Side-chain changes in a minibinder against a DUF5667 protein

A phenylalanine near the C-terminus stands out at this site, its ring set among aliphatic side chains and bordered by charged and polar ones. It belongs to a helical surface of the target, a DUF5667 domain-containing protein from Acidobacteriota. All structures and all shifts in binding described here are computed, and none has been checked by experiment.

Target sequence: MPFAVRSACNALLRPGFRHAALSFFAVGVLLLPPAARAAGAADVDLAVIQQLETKALLAAPREQCFLYTELVGRMTELASRQLAMGDTDKAASTIKKISEYAERIHMGVADDSKKLKKAEILLRETDHRLNDIMHASSGDDRGMVQATLKRLQTVHTELLAVIFRH

Starting binder sequence: SKKSLKEIEDELEDLAKEVGDGGDDEEFKEAFKEIKEDFAEFLIEKAKENGDADADDIEWILETFKDMSIDQMKELVELLAESE

In silico complex, binder last:
């Protein structure tokens, strides 16, 4: 059996065996579960969140503050939906990430006034959602949400100070 | 007449002290609303001086403070006063 992997690959790629290999792979592809093809709103949200995570990690500091703010806002919406569906374990995991990303928001380096106004509106909306999540949470989860909300209120105050100090 | 940022800061500090001493909830709501209006007017005037005020900015300023707690507003006013 030590050469079976190499022989199987070569046999699949040779022209004389393409018909058999295509039939074998075609059956496997057709058996994929329909859930993998159904890109629902939750799957789209996760893809956007993953793209934002990567973009924020690679961005310059003055862009990171806006990207992490958007990321926190979208993840708070996700946590809200996870709780509404009764998926408390996923919501708790999402809330931990929200807490981590909220600590990375530093508005003191921001310098784009139109982005600052958009970020303020998003923070206000996110604060309201976190407050609702806090009142729906208990135990350690409630404590983490409360600390995250307090952190975002500090971020919000810093943002307003940047906007109005001109 | 328009209040200075320092006058607004002092009024916020005085009001926060009254809450700690068991002030009336309705008197607190009215006093805080008046301070919010004075602060919004201060910010709108500053934005006009900088050429940044339009109707959407004024409405945005008024909405920003609607649900703000007195502790958040104290912190904001203190930060702005330090920068002046």

The binder has 84 residues, so every residue numbered above 100 is the target's. The ring of target Phe164 meets Leu43 from binder helix 2, Trp60 and Ile61 from helix 3, and Leu80 from helix 4. Helix 3 also makes polar contacts with target Lys117, Glu120 and His128, while helix 4 runs along the target from Gln153 to Arg165. Each mutant is built from and compared with the reference, the best design so far, initially the starting binder.

The first mutant combines Glu63Asp, Gln72Pro and Leu79His, and predicted binding is weaker. Position 63 still grazes target Arg124 and Pro72 keeps the contact with Gln153, but His79 gives up the leucine's hold on Ala161. That loss may be the cost, or proline may strain helix 4. The reference stays.

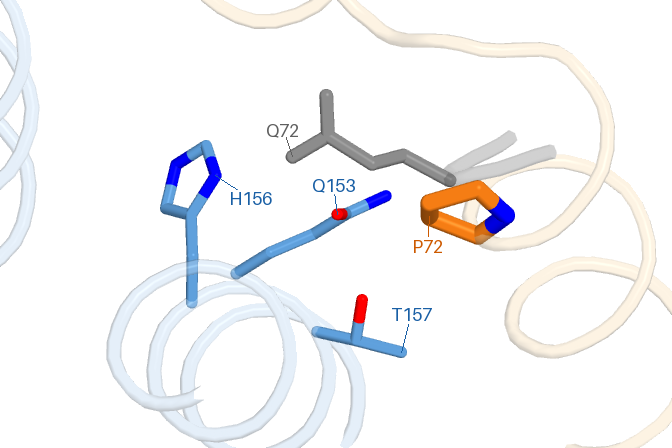
Gln72Pro near target Gln153, His156 and Thr157, with the old side chain gray, the new one orange and target residues blue. These views use one predicted model apiece and draw its polar contacts as dashes; only those that persist from model to model count as bonds in the text.

Met68Phe, Glu75Ala and Leu80Trp together are predicted to be very damaging. In the reference, loop residue Met68 brushes target Leu160, Glu75 lies against Thr157, and Leu80 fits among Ala161, Phe164 and Arg165. The mutant cannot be placed reliably on the target, so crowding by the new rings is only a guess.

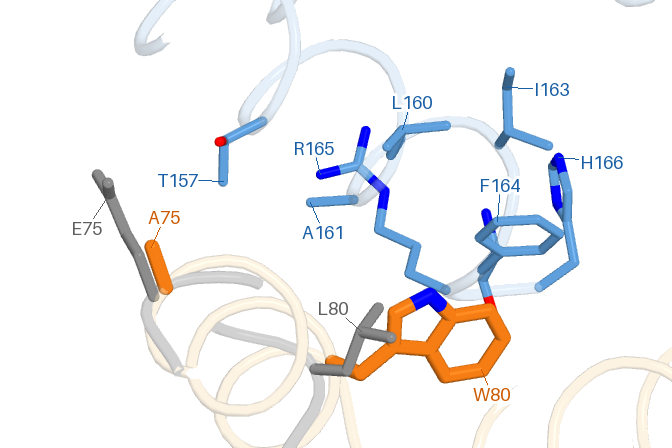
Leu80Trp and Glu75Ala overlaid on the reference pose, near target Thr157, Ala161, Phe164 and Arg165.

With Glu63Ile, Phe65Tyr and Leu80Ile, the modelled interaction gets much weaker, and no dependable binding arrangement emerges. Glu63 and Phe65, both in helix 3, originally only skim the target. Isoleucine's branch near the backbone may fit poorly at position 80, or the added hydroxyl at 65 may lack a partner.

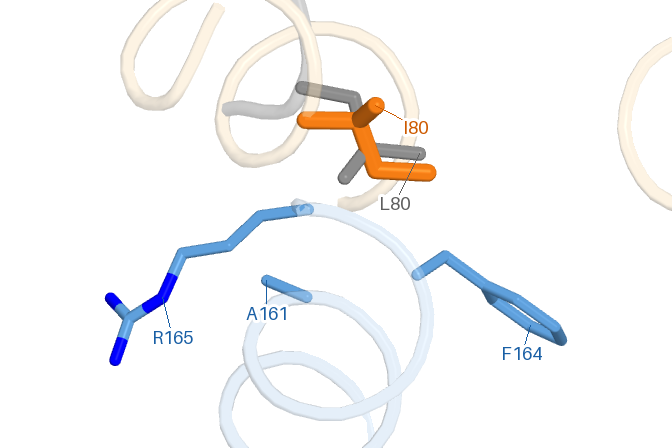
Leu80Ile overlaid on the reference pose, beside target Ala161, Phe164 and Arg165.

The mutant carrying Phe65Tyr, Met68Ile and Glu75Arg is expected to be a far weaker binder. Its position on the target is uncertain even with Leu80 intact. Tyr65 is again a suspect, but so are the branched residue in the loop and the charge reversal opposite target Thr157.

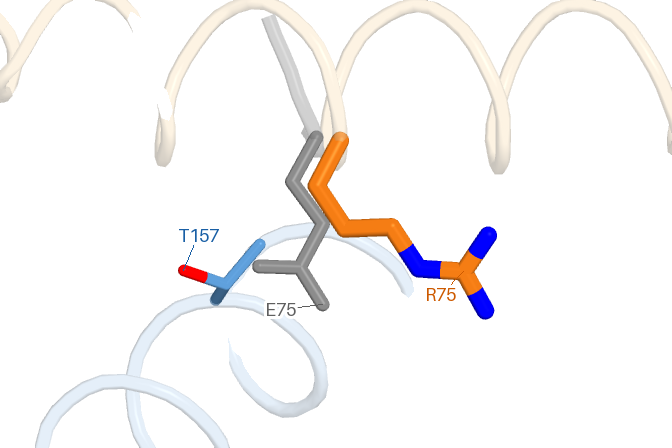
Glu75Arg and target Thr157.

Pairing Asp57Trp with Leu80Trp is expected to reduce affinity sharply. No trustworthy complex results, but tryptophan cannot reproduce the salt bridge from Asp57 in helix 3 to target Lys117. It may also be too large for the space Leu80 fills beside Phe164.

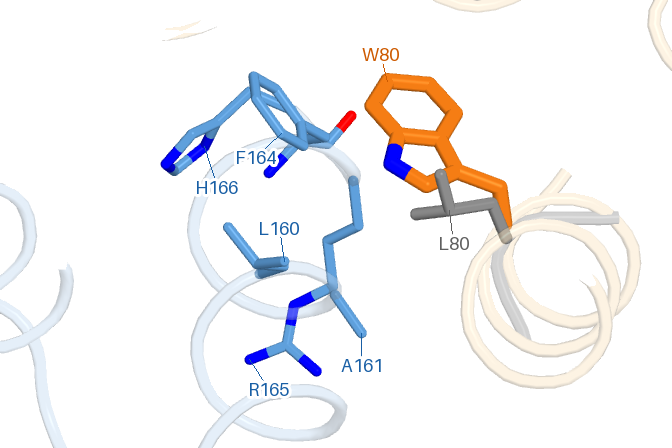
Leu80Trp laid over the reference pose, with target Leu160, Ala161, Phe164 and Arg165.

Leu43Trp, Phe65Tyr and Leu76Gln make predicted binding much weaker, leaving the bound geometry unresolved. In the reference, Leu76 covers target Leu160 and Ala161, a nonpolar patch that would offer a glutamine amide little to bond with. Extra bulk at 43, next to Phe164, and the recurring tyrosine could also contribute.

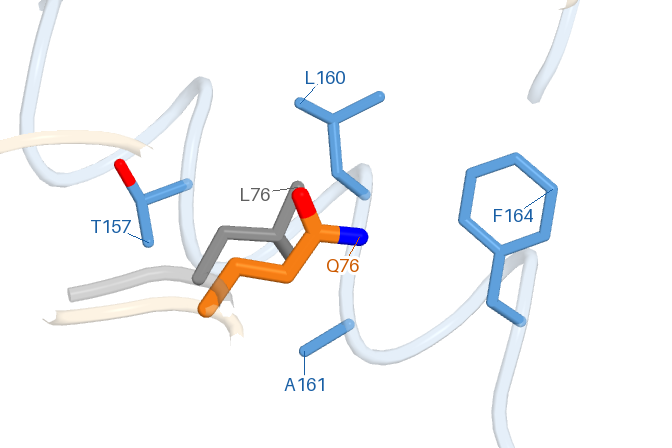
Leu76Gln with target Thr157, Leu160, Ala161 and Phe164.

Lys46Met with Leu79Asn is predicted to be damaging. In helix 2, Met46 settles against target Phe164, which the lysine hardly reaches. Asn79 retains the Ala161 contact and hydrogen-bonds to Arg165, as does binder Ser83. These gains do not explain the result, though exposed hydrogen bonds may be poor compensation for leucine's nonpolar surface.

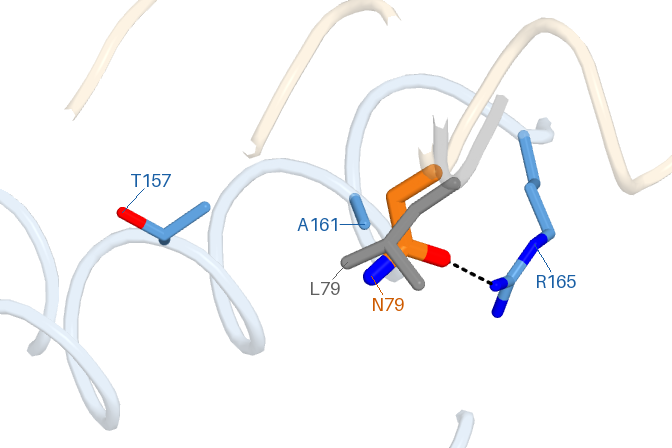
Leu79Asn with target Thr157, Ala161 and Arg165.

When Lys46Leu is combined with Glu75Phe, the modelled interaction gets far weaker. Both changes swap a charge for a hydrophobic group, one near target Phe164 and His166, the other at Thr157. The new contacts cannot be established, but a phenyl ring may be ill suited to the polar surroundings of Thr157. The starting binder is still the reference.

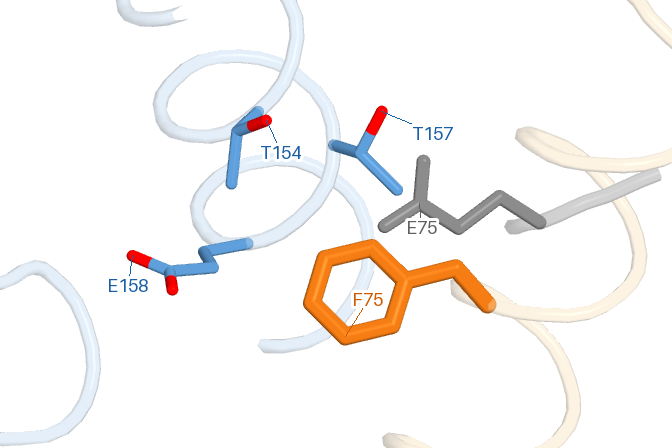
Glu75Phe with target Thr154, Thr157 and Glu158.

Gln72Met with Glu75Gln is expected to enhance affinity. Met72 keeps the contact with target Gln153 and extends to His156, while Gln75 stays against Thr157 and adds a hydrogen bond to it. The binder shifts, bringing Leu76 onto Thr157 and Phe164, and Leu79 onto Thr157. A flexible nonpolar chain and a neutral amide seem to seat helix 4 more closely, although their contributions cannot be separated. This mutant becomes the reference.

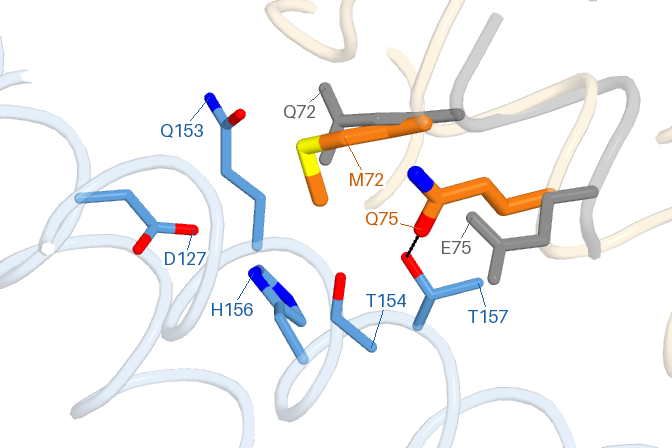
Gln72Met and Glu75Gln with target Gln153, His156 and Thr157.

Leu43Lys and Leu79Glu give much weaker predicted binding. Lys43 still lies against target Phe164 and hydrogen-bonds to its backbone, but Glu79 reaches only Ala161, where leucine also spans Thr157 and Glu158. The binder moves, and although its Phe39 arrives at Phe164, the Gln75 hydrogen bond and the Leu76 contact with Thr157 disappear. Repulsion between Glu79 and target Glu158 may help unseat helix 4.

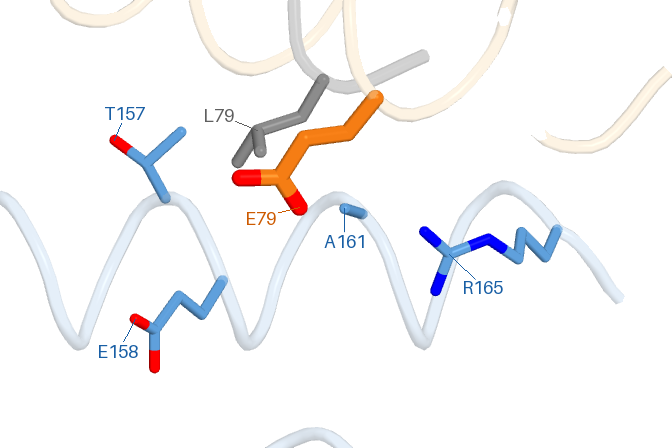
Leu79Glu with target Thr157, Glu158, Ala161 and Arg165.

Asn50Lys, Glu63Asp and Ala81Val are predicted to be tolerated, with binding about unchanged. Position 50 in helix 2 stays at the fringe of target His166, and 81 in helix 4 makes no lasting contact. The shorter Asp63 draws back from Arg124 and Leu79 slips off Thr157, with no evident net cost. These changes are not carried forward.

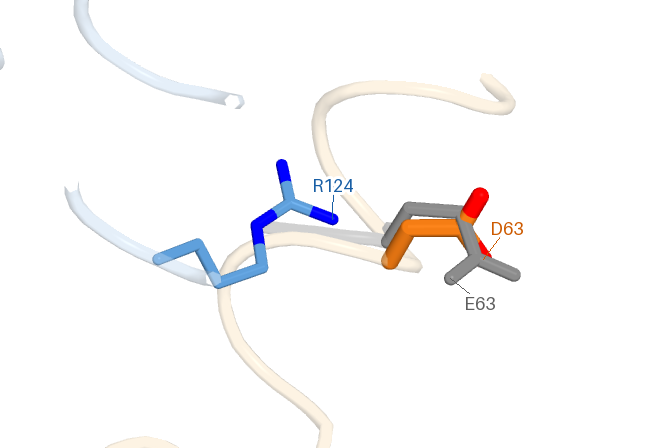
Glu63Asp and target Arg124.

Leu43Met plus Leu79Ala is expected to reduce affinity greatly. Met43 preserves the contact with target Phe164, whereas Ala79 only skims Ala161 and Arg165. Once more Thr157 loses its hydrogen bond from Gln75 and its contact with Leu76. This suggests that a sizeable nonpolar side chain at 79 supports its neighbors in helix 4, though a cost from Met43 is not excluded.

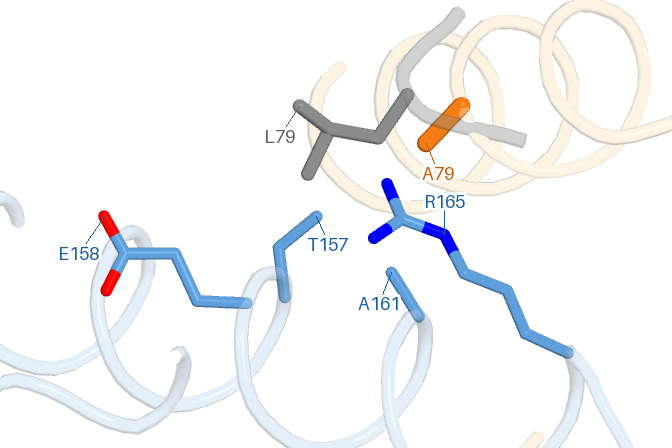
Leu79Ala with target Thr157, Glu158, Ala161 and Arg165.

Trp60Arg, Met68Val and Leu76Trp are predicted to be severely damaging, and the binder finds no convincing placement. In the reference, Trp60 nestles among target Lys117, Glu120, Leu160, Ile163 and Phe164 and hydrogen-bonds to Glu120. Arginine might pair with that glutamate but lacks the broad nonpolar face of the indole. A bulky Trp76 or a shortened side chain at 68 could add to the harm.

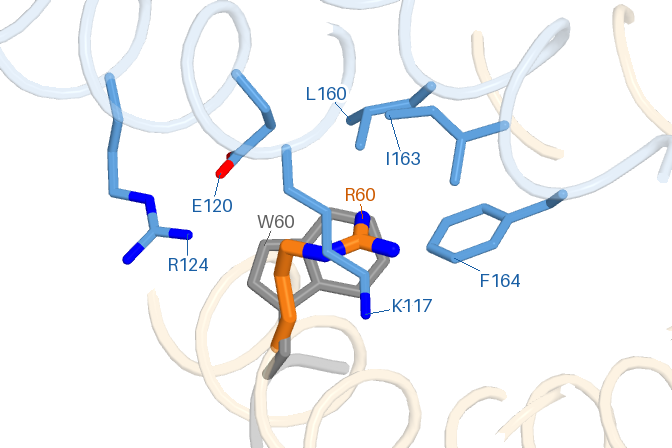
Trp60Arg overlaid on the reference pose, among target Lys117, Glu120, Leu160, Ile163 and Phe164.

For Asp57Asn, Phe65Tyr and Leu80Asp, predicted binding is far weaker, and the contacts are too uncertain to read. Aspartate puts a charge where Leu80 covers target Ala161 and Phe164, which is probably costly to bury. Phe65 also rests against Phe164 in this reference, so the tyrosine may share the blame.

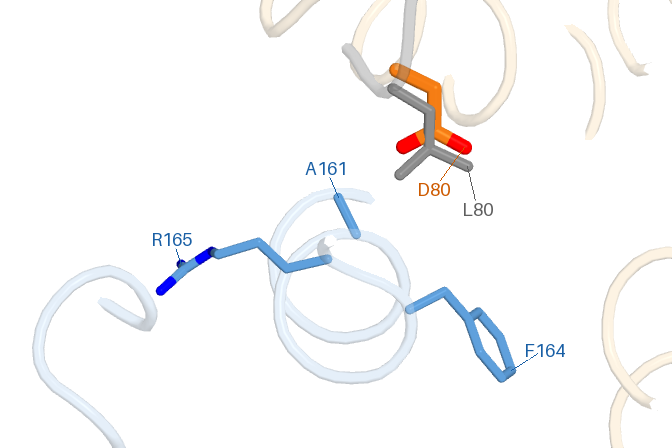
Leu80Asp with target Ala161, Phe164 and Arg165.

Asp57Asn, Thr64Ala and Met73Val are predicted to be advantageous. Asn57 holds target Lys117 by a hydrogen bond in place of the salt bridge. In helix 3, Ala64 gives up threonine's hydrogen bond to Arg124 and its contact with Leu160, while binder Met68 closes in on Leu160. Leu76 leaves Phe164, and position 73 in helix 4 stays off the target. The smaller alanine may make room for Met68, but the contacts do not clearly account for the gain. This is the new reference.

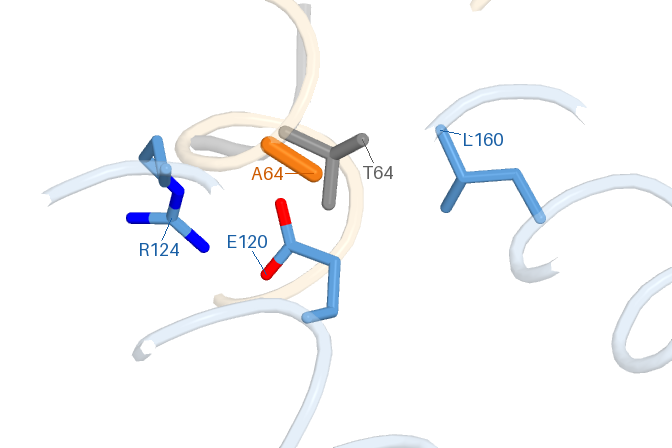
Thr64Ala with target Glu120, Arg124 and Leu160.

With Glu63Asp, Phe65Ile and Lys74Asn, the modelled interaction gets stronger. Position 63 only grazes target Arg124 before and after, and neither 65 nor 74, in helix 4, steadily touches the target in either design. The added contact is elsewhere, between binder Asp67 and Arg124. The benefit is therefore probably indirect, perhaps through the way helix 3 sits within the binder. All three changes enter the reference.

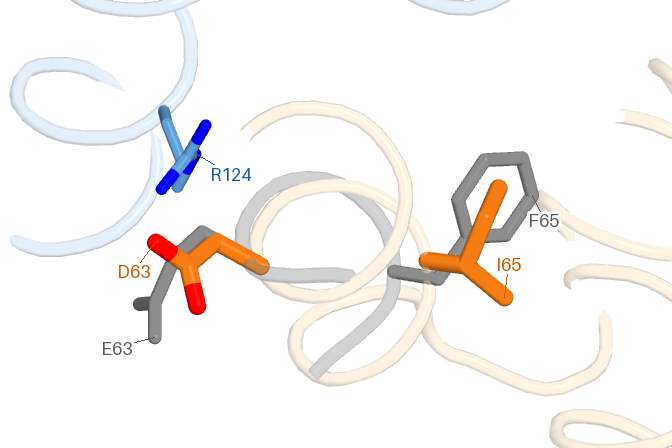
Glu63Asp and Phe65Ile with target Arg124.

Glu34Val, Asp67Ala and Leu79Met leave predicted binding about the same. Position 34 in helix 2 remains outside the interface. Ala67 keeps the contact with target Arg124 but loses His128, hydrogen bond included, while Met79 covers Glu158 and Ala161 as leucine does and adds Thr157. The loss and gain may offset each other, or both may be minor. The reference is retained.

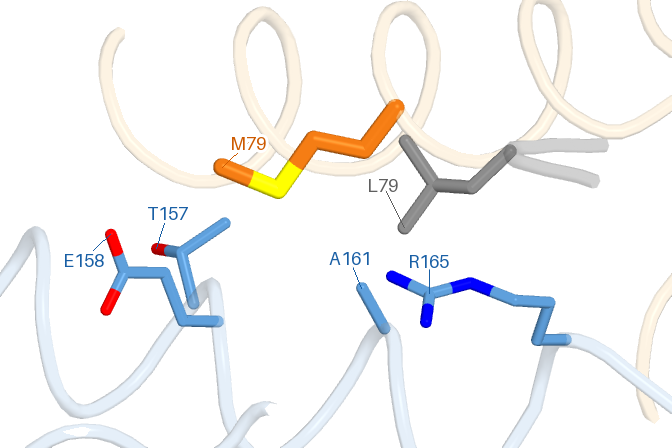
Leu79Met with target Thr157, Glu158, Ala161 and Arg165.

The best design overall carries Asp57Asn, Glu63Asp, Thr64Ala, Phe65Ile, Gln72Met, Met73Val, Lys74Asn and Glu75Gln. It is expected to be a far stronger binder than the starting design, and its interface is modelled with confidence.

Final binder sequence: SKKSLKEIEDELEDLAKEVGDGGDDEEFKEAFKEIKEDFAEFLIEKAKENGDADADNIEWILDAIKDMSIDMVNQLVELLAESE

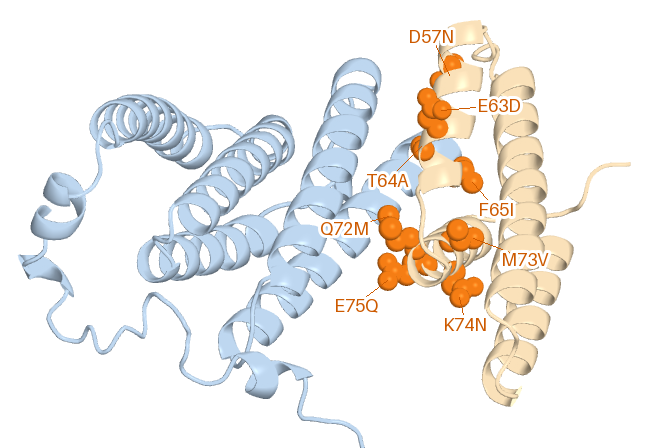
The whole final complex, with the target pale blue, the binder pale orange and side chains that differ from the start as orange spheres.

The predictions favor a binder that covers target Leu160, Ala161 and Phe164 with closely fitting nonpolar side chains. Binder Trp60 lies at the center, combining broad ring contact with a hydrogen bond to Glu120. Leu43, Ile61, Met68, Leu76 and Leu80 complete the cover. Position 79 appears to need a long nonpolar side chain, leucine or methionine, since every mutant with a small, polar or charged residue there fares worse.

Around this core, the predictions favor methionine at 72 together with glutamine at 75, facing target Gln153, His156 and Thr157. Target Lys117 has polar partners in binder Asn57 and the loop residue Asp52, which forms a salt bridge to it in the final design. Alanine at 64 and isoleucine at 65 each belong to a favorable combination.

The changes to avoid, on these predictions, are replacing Trp60 or Met68, exchanging the leucines at 43, 76 and 80, especially for bulky or polar residues, and placing tyrosine at 65 or alanine, arginine or phenylalanine at 75. Because every mutant carries several changes, these preferences are inferred from combinations and are firmest where a pattern recurs.